How can a binder cover a surface where charged, polar and greasy groups lie side by side? That was the problem posed by a type II toxin-antitoxin system RelE/ParE family toxin from Rhizobium daejeonense. Its site combined an acidic helix, exposed hydrophobic side chains and backbone groups that would need new hydrogen-bond partners wherever water was displaced.

The target sequence was: MIDHVKKLPAKFYRTESGRQPVREWLLDLSEEDRKIVGDDIRTAEFGWPIGMPLCRPMSGANGLWEIRTNLPGGRISRVLFCVHDGQMALLHGFIKKTQKTPQPELKLAEQRMRGLK

The starting design, a 69-residue minibinder that met the target with two helices, was: MTEAEYQEAFQEFLELRRELYEKQEERNESGDSSSDSESAAEIRAMQRKYRKELRELIKAYEELFAQAQ

Computed backbone of the complex, before any changes:
């Protein structure tokens, strides 16, 4: 059921085996990192549509978006999502120090996005 | 609060997030990664303010939504 209170409710992508990779990734983060990343996801949920700097459309991957969150130690969290059935489908999350989203991370998120029916 | 007032408040709140993001980018560009620096303390304080204001906006929106029921 879609949450009527939020403008774009987040929903975790589920693999064919039933795993929820972004949910598991968030639970593996430190408590501090999880709170920081979670605040940005909630901001997007309650304020969508939102553009840069919070939400960035990914060039070369039509329909794919990124939430970029700066973390302590110069780390950058990225949560890749798409809008599907009125929901923010959270496809892939990772942390890197680089400014550019690596190609393998983009391809994984794209693959998951194309798998939504 | 009206929905228009909520949207204006949310836009002002997003300005706080933009300021936080820029401060973090300045620190990252300087190469300072120390958790004990004055810059890191400022960023932690801004992050707390961001979190607090987000919670307040969510509560206001939920109350506005409940009143519309």
């Amino acid at each position: 059921m879609i949450d009527h209170v939020k403008k774009l409710p987040a929903k975790f992508y589920r693999t064919e085996s039933g795993r929820q990779p972004v949910r598991e990734w968030l639970l593996d983060l430190s408590e501090e990192d999880r709170k920081i990343v979670g605040d940005d996801i909630r901001t997007a949920e309650f304020g969508w549509p939102i553009g840069m700097p919070l939400c960035r459309p990914m060039s070369g991957a039509n329909g794919l978006w990124e939430i970029r969150t700066n973390l302590p130690g110069g780390r950058i969290s990225r949560v890749l999502f798409c809008v599907h059935d009125g929901q923010m489908a959270l496809l892939h999350g990772f942390i890197k120090k680089t400014q550019k989203t690596p190609q393998p991370e983009l391809k994984l998120a794209e693959q998951r996005m194309r798998g939504l029916k | 609060m009206t929905e228009a007032e909520y949207q204006e408040a949310f836009q002002e709140f997003l300005e706080l997030r933009r300021e936080l993001y820029e401060k973090q980018e300045e620190r990252n560009e300087s190469g300072d990664s120390s958790s004990d620096s004055e810059s890191a303390a400022e960023i932690r304080a801004m992050q707390r303010k961001y979190r607090k204001e987000l919670r307040e906006l969510i509560k206001a929106y939920e109350e506005l939504f409940a009143q519309a029921q």

Each trial changed the best design so far, called the parent. All structures and outcomes here came from computational prediction and assessment of the interface, not from measurement.

## Trial 1

The first trial combined p.Arg18Ala + p.Glu25His + p.Leu54Ile. In the binder, Arg18 had grazed target Pro53, Glu25 had hydrogen-bonded to target Asn70, and Leu54 had rested on target Asp39 and Thr43. The variant ranked far lower. It could not be placed reliably on the target, and no single change could be blamed.

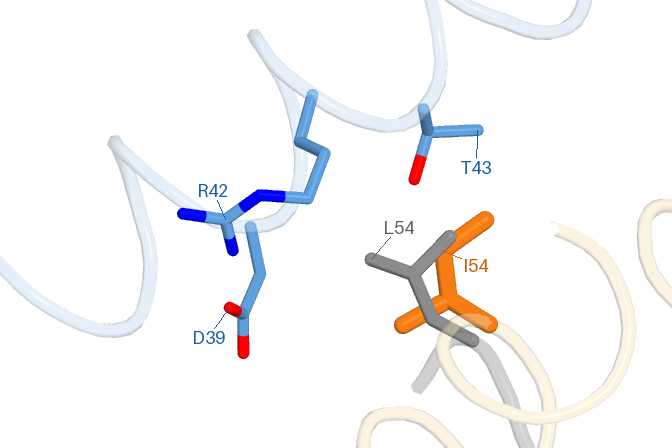
The p.Leu54Ile change, with the old side chain gray, the new one orange, and target Asp39, Arg42 and Thr43 blue. The close-ups each come from a single predicted structure, whose polar contacts are dashed; some don't hold up in repeat predictions, and the text doesn't count them.

## Trial 2

Next, p.Gln47Lys replaced a glutamine that lay against target Ile36. Predicted affinity fell sharply. No dependable binding arrangement emerged, leaving the cause unclear.

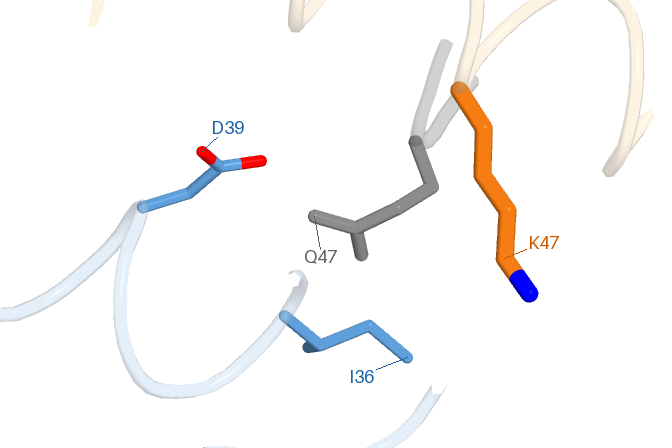
The p.Gln47Lys change beside target Ile36 and Asp39.

## Trial 3

With p.Leu54Phe, an aromatic ring replaced the leucine resting on target Asp39 and Thr43. The calculation strongly disfavored it. The binder's placement became uncertain, perhaps because the ring was too bulky to sit against the target helix.

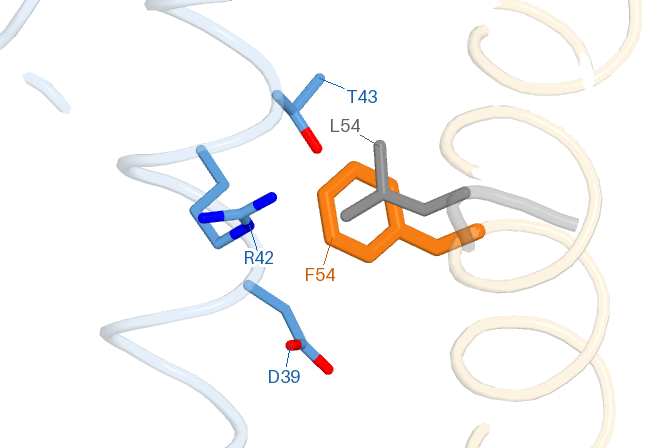
The p.Leu54Phe change beside target Asp39, Arg42 and Thr43.

## Trial 4

The change p.Asn28Ala removed an amide that only brushed target Asn70 and Gly74. This design ranked lower. Ala28 made no lasting contact, and binder Gln24 and Glu25 let go of target Asn70, although binder Tyr21 gained contacts along target Arg68 to Asn70. The amide may have helped position its neighbors.

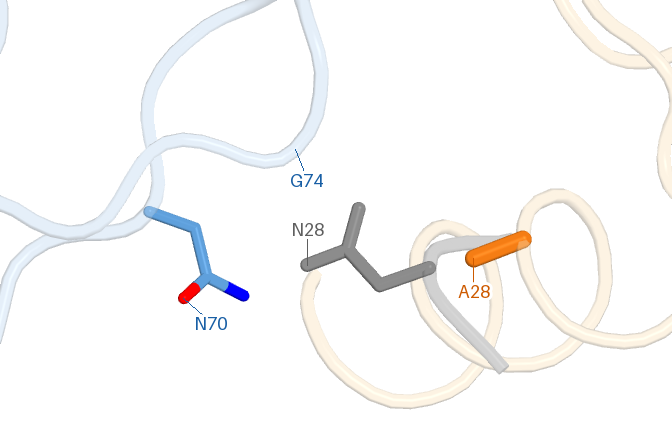
The p.Asn28Ala change near target Asn70 and Gly74.

## Trial 5

Binder Arg51 lay against target Asp39 and formed a salt bridge with it, and p.Arg51Lys kept that positive charge. The result was far inferior by the score. Lysine scarcely reached Asp39, and binder Gln24 and Glu25 lost target Asn70 while other first-helix contacts formed. Charge alone apparently could not stand in for arginine's geometry.

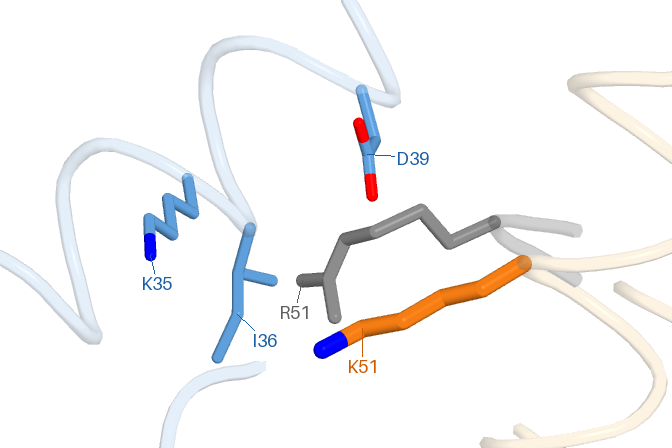
The p.Arg51Lys change with target Lys35, Ile36 and Asp39.

## Trial 6

This trial joined p.Phe13Val + p.Arg17Lys + p.Tyr21Met. Phe13 had touched target Thr43, and Tyr21 target Pro53 and Asn70. Arg17 had formed a salt bridge with target Asp40, leaned on target Leu54 and hydrogen-bonded to the backbone of target Arg68.

Predicted affinity fell. Val13 lost steady contact, Lys17 kept only the salt bridge, and Met21 kept only Pro53. The thinner interface probably mattered, though the changes could not be separated.

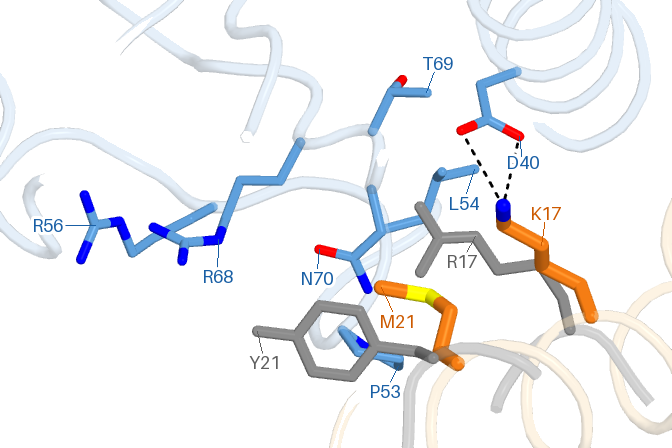
The p.Arg17Lys and p.Tyr21Met changes among target Asp40, Pro53, Leu54, Arg56, Arg68, Thr69 and Asn70.

## Trial 7

On its own, p.Arg17Glu reversed the charge of the arginine that engaged target Asp40, Leu54 and Arg68. It ranked far below the parent. No convincing complex was predicted, plausibly because glutamate would face another negative charge in Asp40 and could not donate the backbone hydrogen bond.

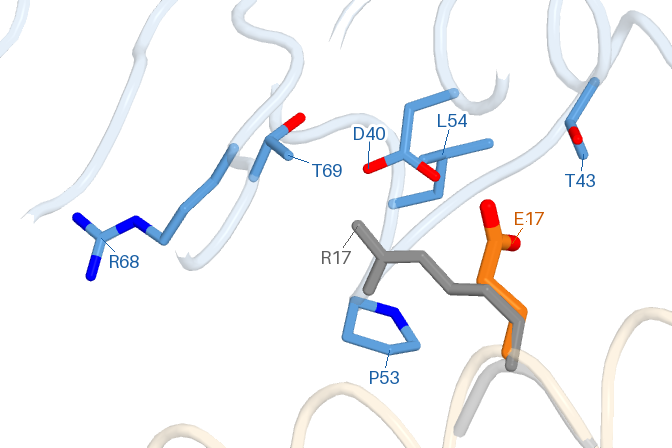
The p.Arg17Glu variant laid onto the parent's pose, with target Asp40, Thr43, Pro53, Leu54, Arg68 and Thr69.

## Trial 8

In p.Arg51Tyr, the arginine paired with target Asp39 became a neutral aromatic residue. This was heavily disfavored by the calculation. The model found no reliable fit; a rigid ring may have been hard to accommodate, and it offered no salt bridge in return.

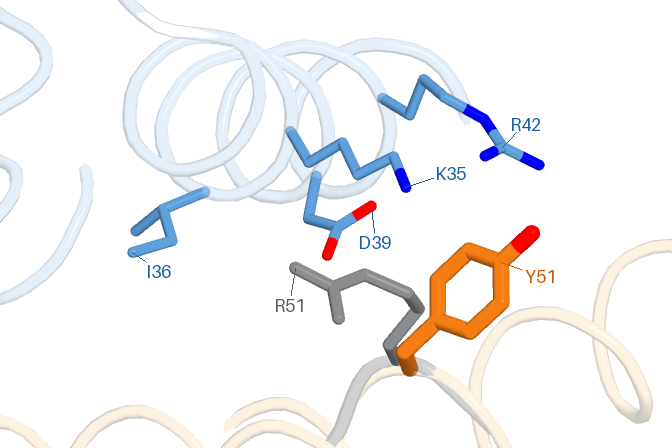
The p.Arg51Tyr variant laid onto the parent's pose, with target Lys35, Ile36, Asp39 and Arg42.

## Trial 9

With p.Arg51Ser, the same partner of target Asp39 became small and polar. Predicted affinity rose, and this variant replaced the starting design as the parent. Ser51 hydrogen-bonded to Asp39. Taken with lysine and tyrosine, this suggested that a compact donor suited the space better than a long or bulky one.

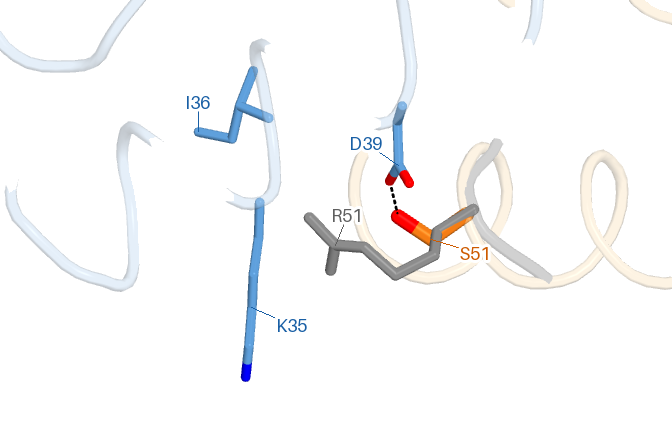
The p.Arg51Ser change with target Lys35, Ile36 and Asp39.

## Trial 10

Then p.Leu54Tyr put a phenol where leucine met target Asp39 and Thr43. The design ranked far lower. As with phenylalanine, no trustworthy placement was found, again suggesting too little room for a ring.

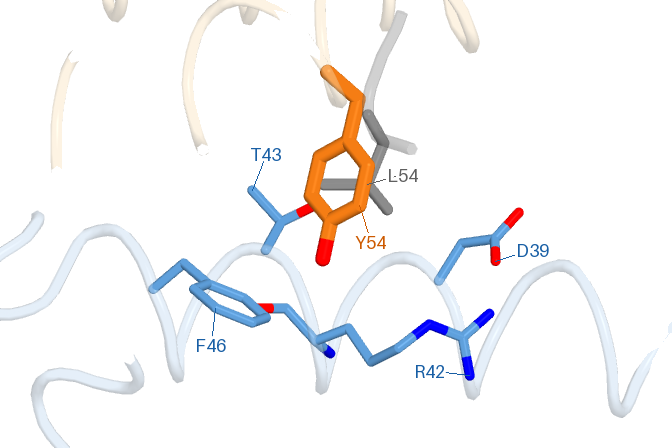
The p.Leu54Tyr change beside target Asp39, Arg42, Thr43 and Phe46.

## Trial 11

The change p.Tyr21Gln replaced a tyrosine that, in this parent, touched target Thr69 and Asn70 and hydrogen-bonded to target Asp40 and the Asn70 backbone. The calculation favored it, and it was carried forward.

Gln21 made hydrogen bonds involving both the side chain and backbone of Asn70. Binder Gln24 also settled against target Leu71 and Pro72, while binder Asn28 bonded to the Leu71 backbone. The slimmer amide, able to donate and accept, probably let this stretch of helix fit more closely.

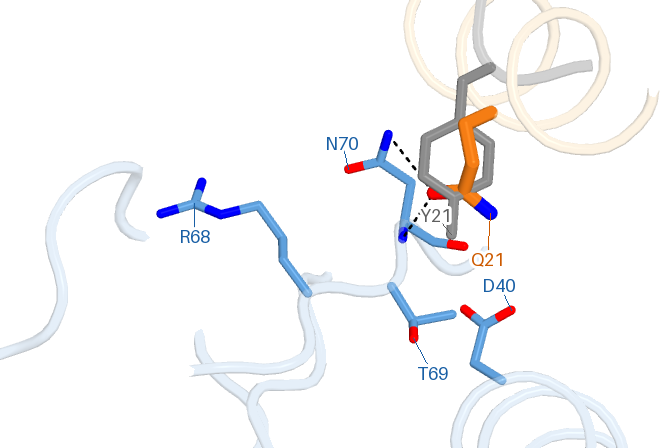
The p.Tyr21Gln change with target Asp40, Arg68, Thr69 and Asn70.

## Trial 12

Next came p.Arg18Asn, at an arginine with no persistent target contact. Predicted affinity was essentially unchanged, and the parent stayed. Asn18 touched target Pro53, a contact that seemed to add little.

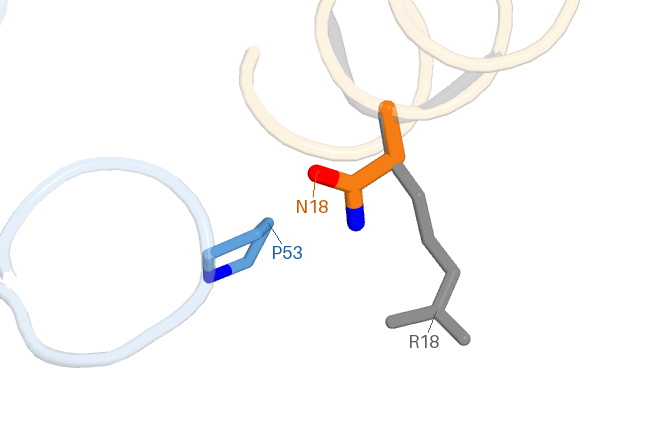
The p.Arg18Asn change near target Pro53.

## Trial 13

With p.Gln21His, an imidazole replaced the amide bonded to the side chain and backbone of target Asn70. The variant was inferior by the score. His21 still bonded to Asn70, as binder Glu25 now did, but the backbone bonds vanished, along with neighboring contacts to target Leu71 and Pro72. The stiffer ring presumably could not reproduce glutamine's geometry.

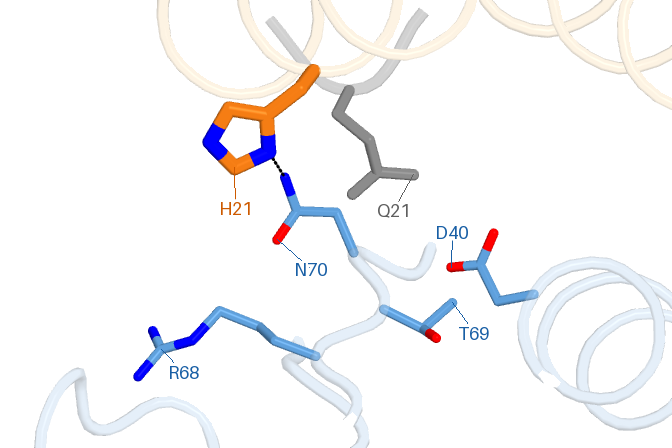
The p.Gln21His change with target Asp40, Arg68, Thr69 and Asn70.

## Trial 14

The change p.Gln24Phe exchanged a glutamine lying across target Asn70, Leu71 and Pro72 for a hydrophobic ring. Predicted affinity fell. Phe24 touched only Asn70, binder Gln21 lost its backbone bonds there, and binder Arg17 left target Leu54. The added bulk may have nudged the helix out of position.

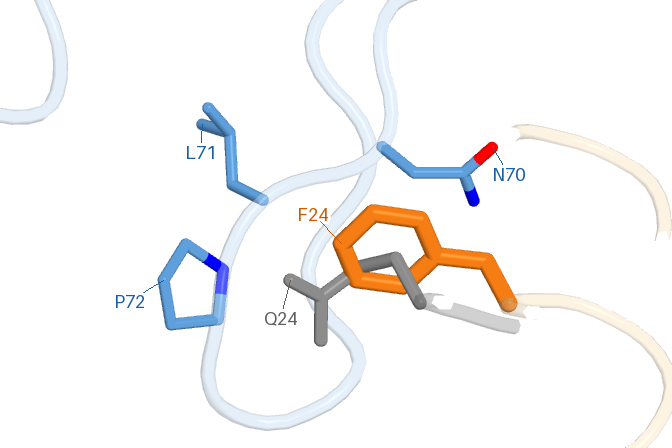
The p.Gln24Phe change beside target Asn70, Leu71 and Pro72.

## Trial 15

Near the binder's C-terminus, p.Phe65Ile replaced a ring resting on target Val5. The design ranked about level with the parent and was not kept. Ile65 had no steady contact, suggesting that the ring had contributed little.

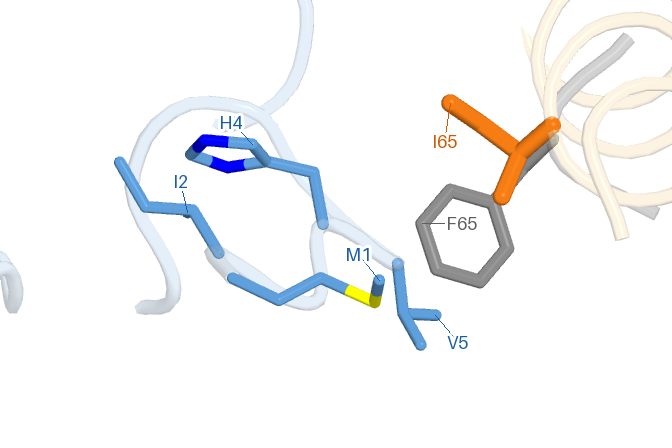
The p.Phe65Ile change near target Met1, Ile2, His4 and Val5.

## Trial 16

This trial combined p.Gln47Arg + p.Leu64Ile + p.Phe65Val. Gln47 had touched target Ile36 and Phe65 target Val5, while Leu64 had no regular partner on the target. The combination ranked higher and became the parent. Arg47 still met Ile36, Val65 still met Val5, and Ile64 remained unengaged, so the contacts did not explain the gain or single out its source.

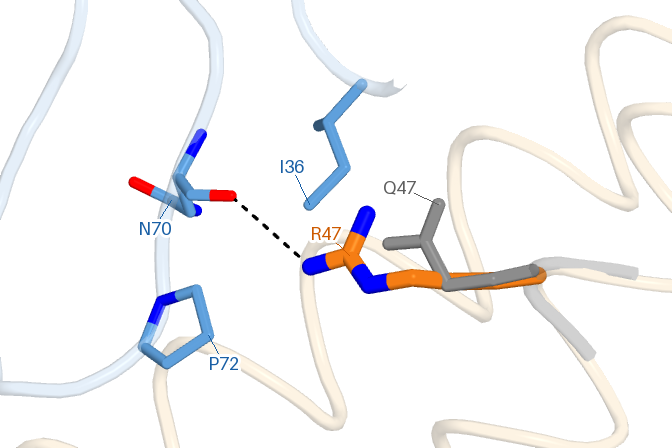
The p.Gln47Arg change with target Ile36, Asn70 and Pro72.

## Trial 17

Here the changes were p.Arg18Asn + p.Arg55Glu + p.Tyr61Trp. Arg18 had lacked stable contact, Arg55 had sat near the like charge of target Lys35, and Tyr61 had covered target Val5, Lys6, Lys7 and Phe46.

The variant was about equal by the score, so the parent stayed. Asn18 touched target Pro53, Glu55 formed a salt bridge with target Arg42, and Trp61 bonded to the Val5 backbone but lost Lys6. These effects may have been small or may have cancelled.

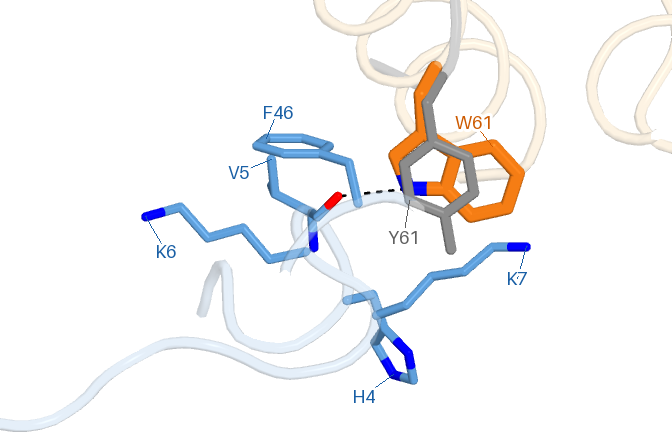
The p.Tyr61Trp change among target His4, Val5, Lys6, Lys7 and Phe46.

## The resulting design

The best design carried p.Tyr21Gln + p.Gln47Arg + p.Arg51Ser + p.Leu64Ile + p.Phe65Val. It ranked far higher than the start, and its interface was predicted with confidence.

Its sequence was: MTEAEYQEAFQEFLELRRELQEKQEERNESGDSSSDSESAAEIRAMRRKYSKELRELIKAYEEIVAQAQ

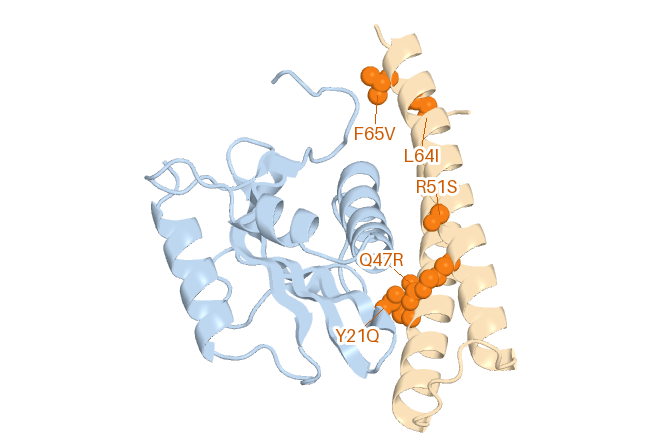
The whole final complex, with the target pale blue, the binder pale orange and side chains that differ from the start as orange spheres.

What, then, did this target want? On the binder's first helix, the predictions favored well-placed polar groups: arginine at 17 for target Asp40 and the Arg68 backbone, and amides at 21, 24 and 28 along target Asn70 to Gly74. On the second helix, they favored a small hydrogen-bond donor, serine, at 51 and leucine at 54, both against target Asp39.

Around these, binder Phe10, Phe13, Ile58 and Tyr61 supplied aromatic and aliphatic cover for target Thr43 and Phe46, while binder Tyr6 bonded to the Phe46 backbone and binder Tyr50 to target Asp40 and Thr43. None of these was tested alone. Binder positions 18 and 65 appeared tolerant, and Arg47 was favored only in combination.

The predictions argued against a negative charge at binder position 17, rings at 21, 24, 51 or 54, alanine at 28, and lysine at 47 or 51. Overall, they favored side chains whose size and hydrogen-bond geometry matched the site over extra bulk or complementary charge alone.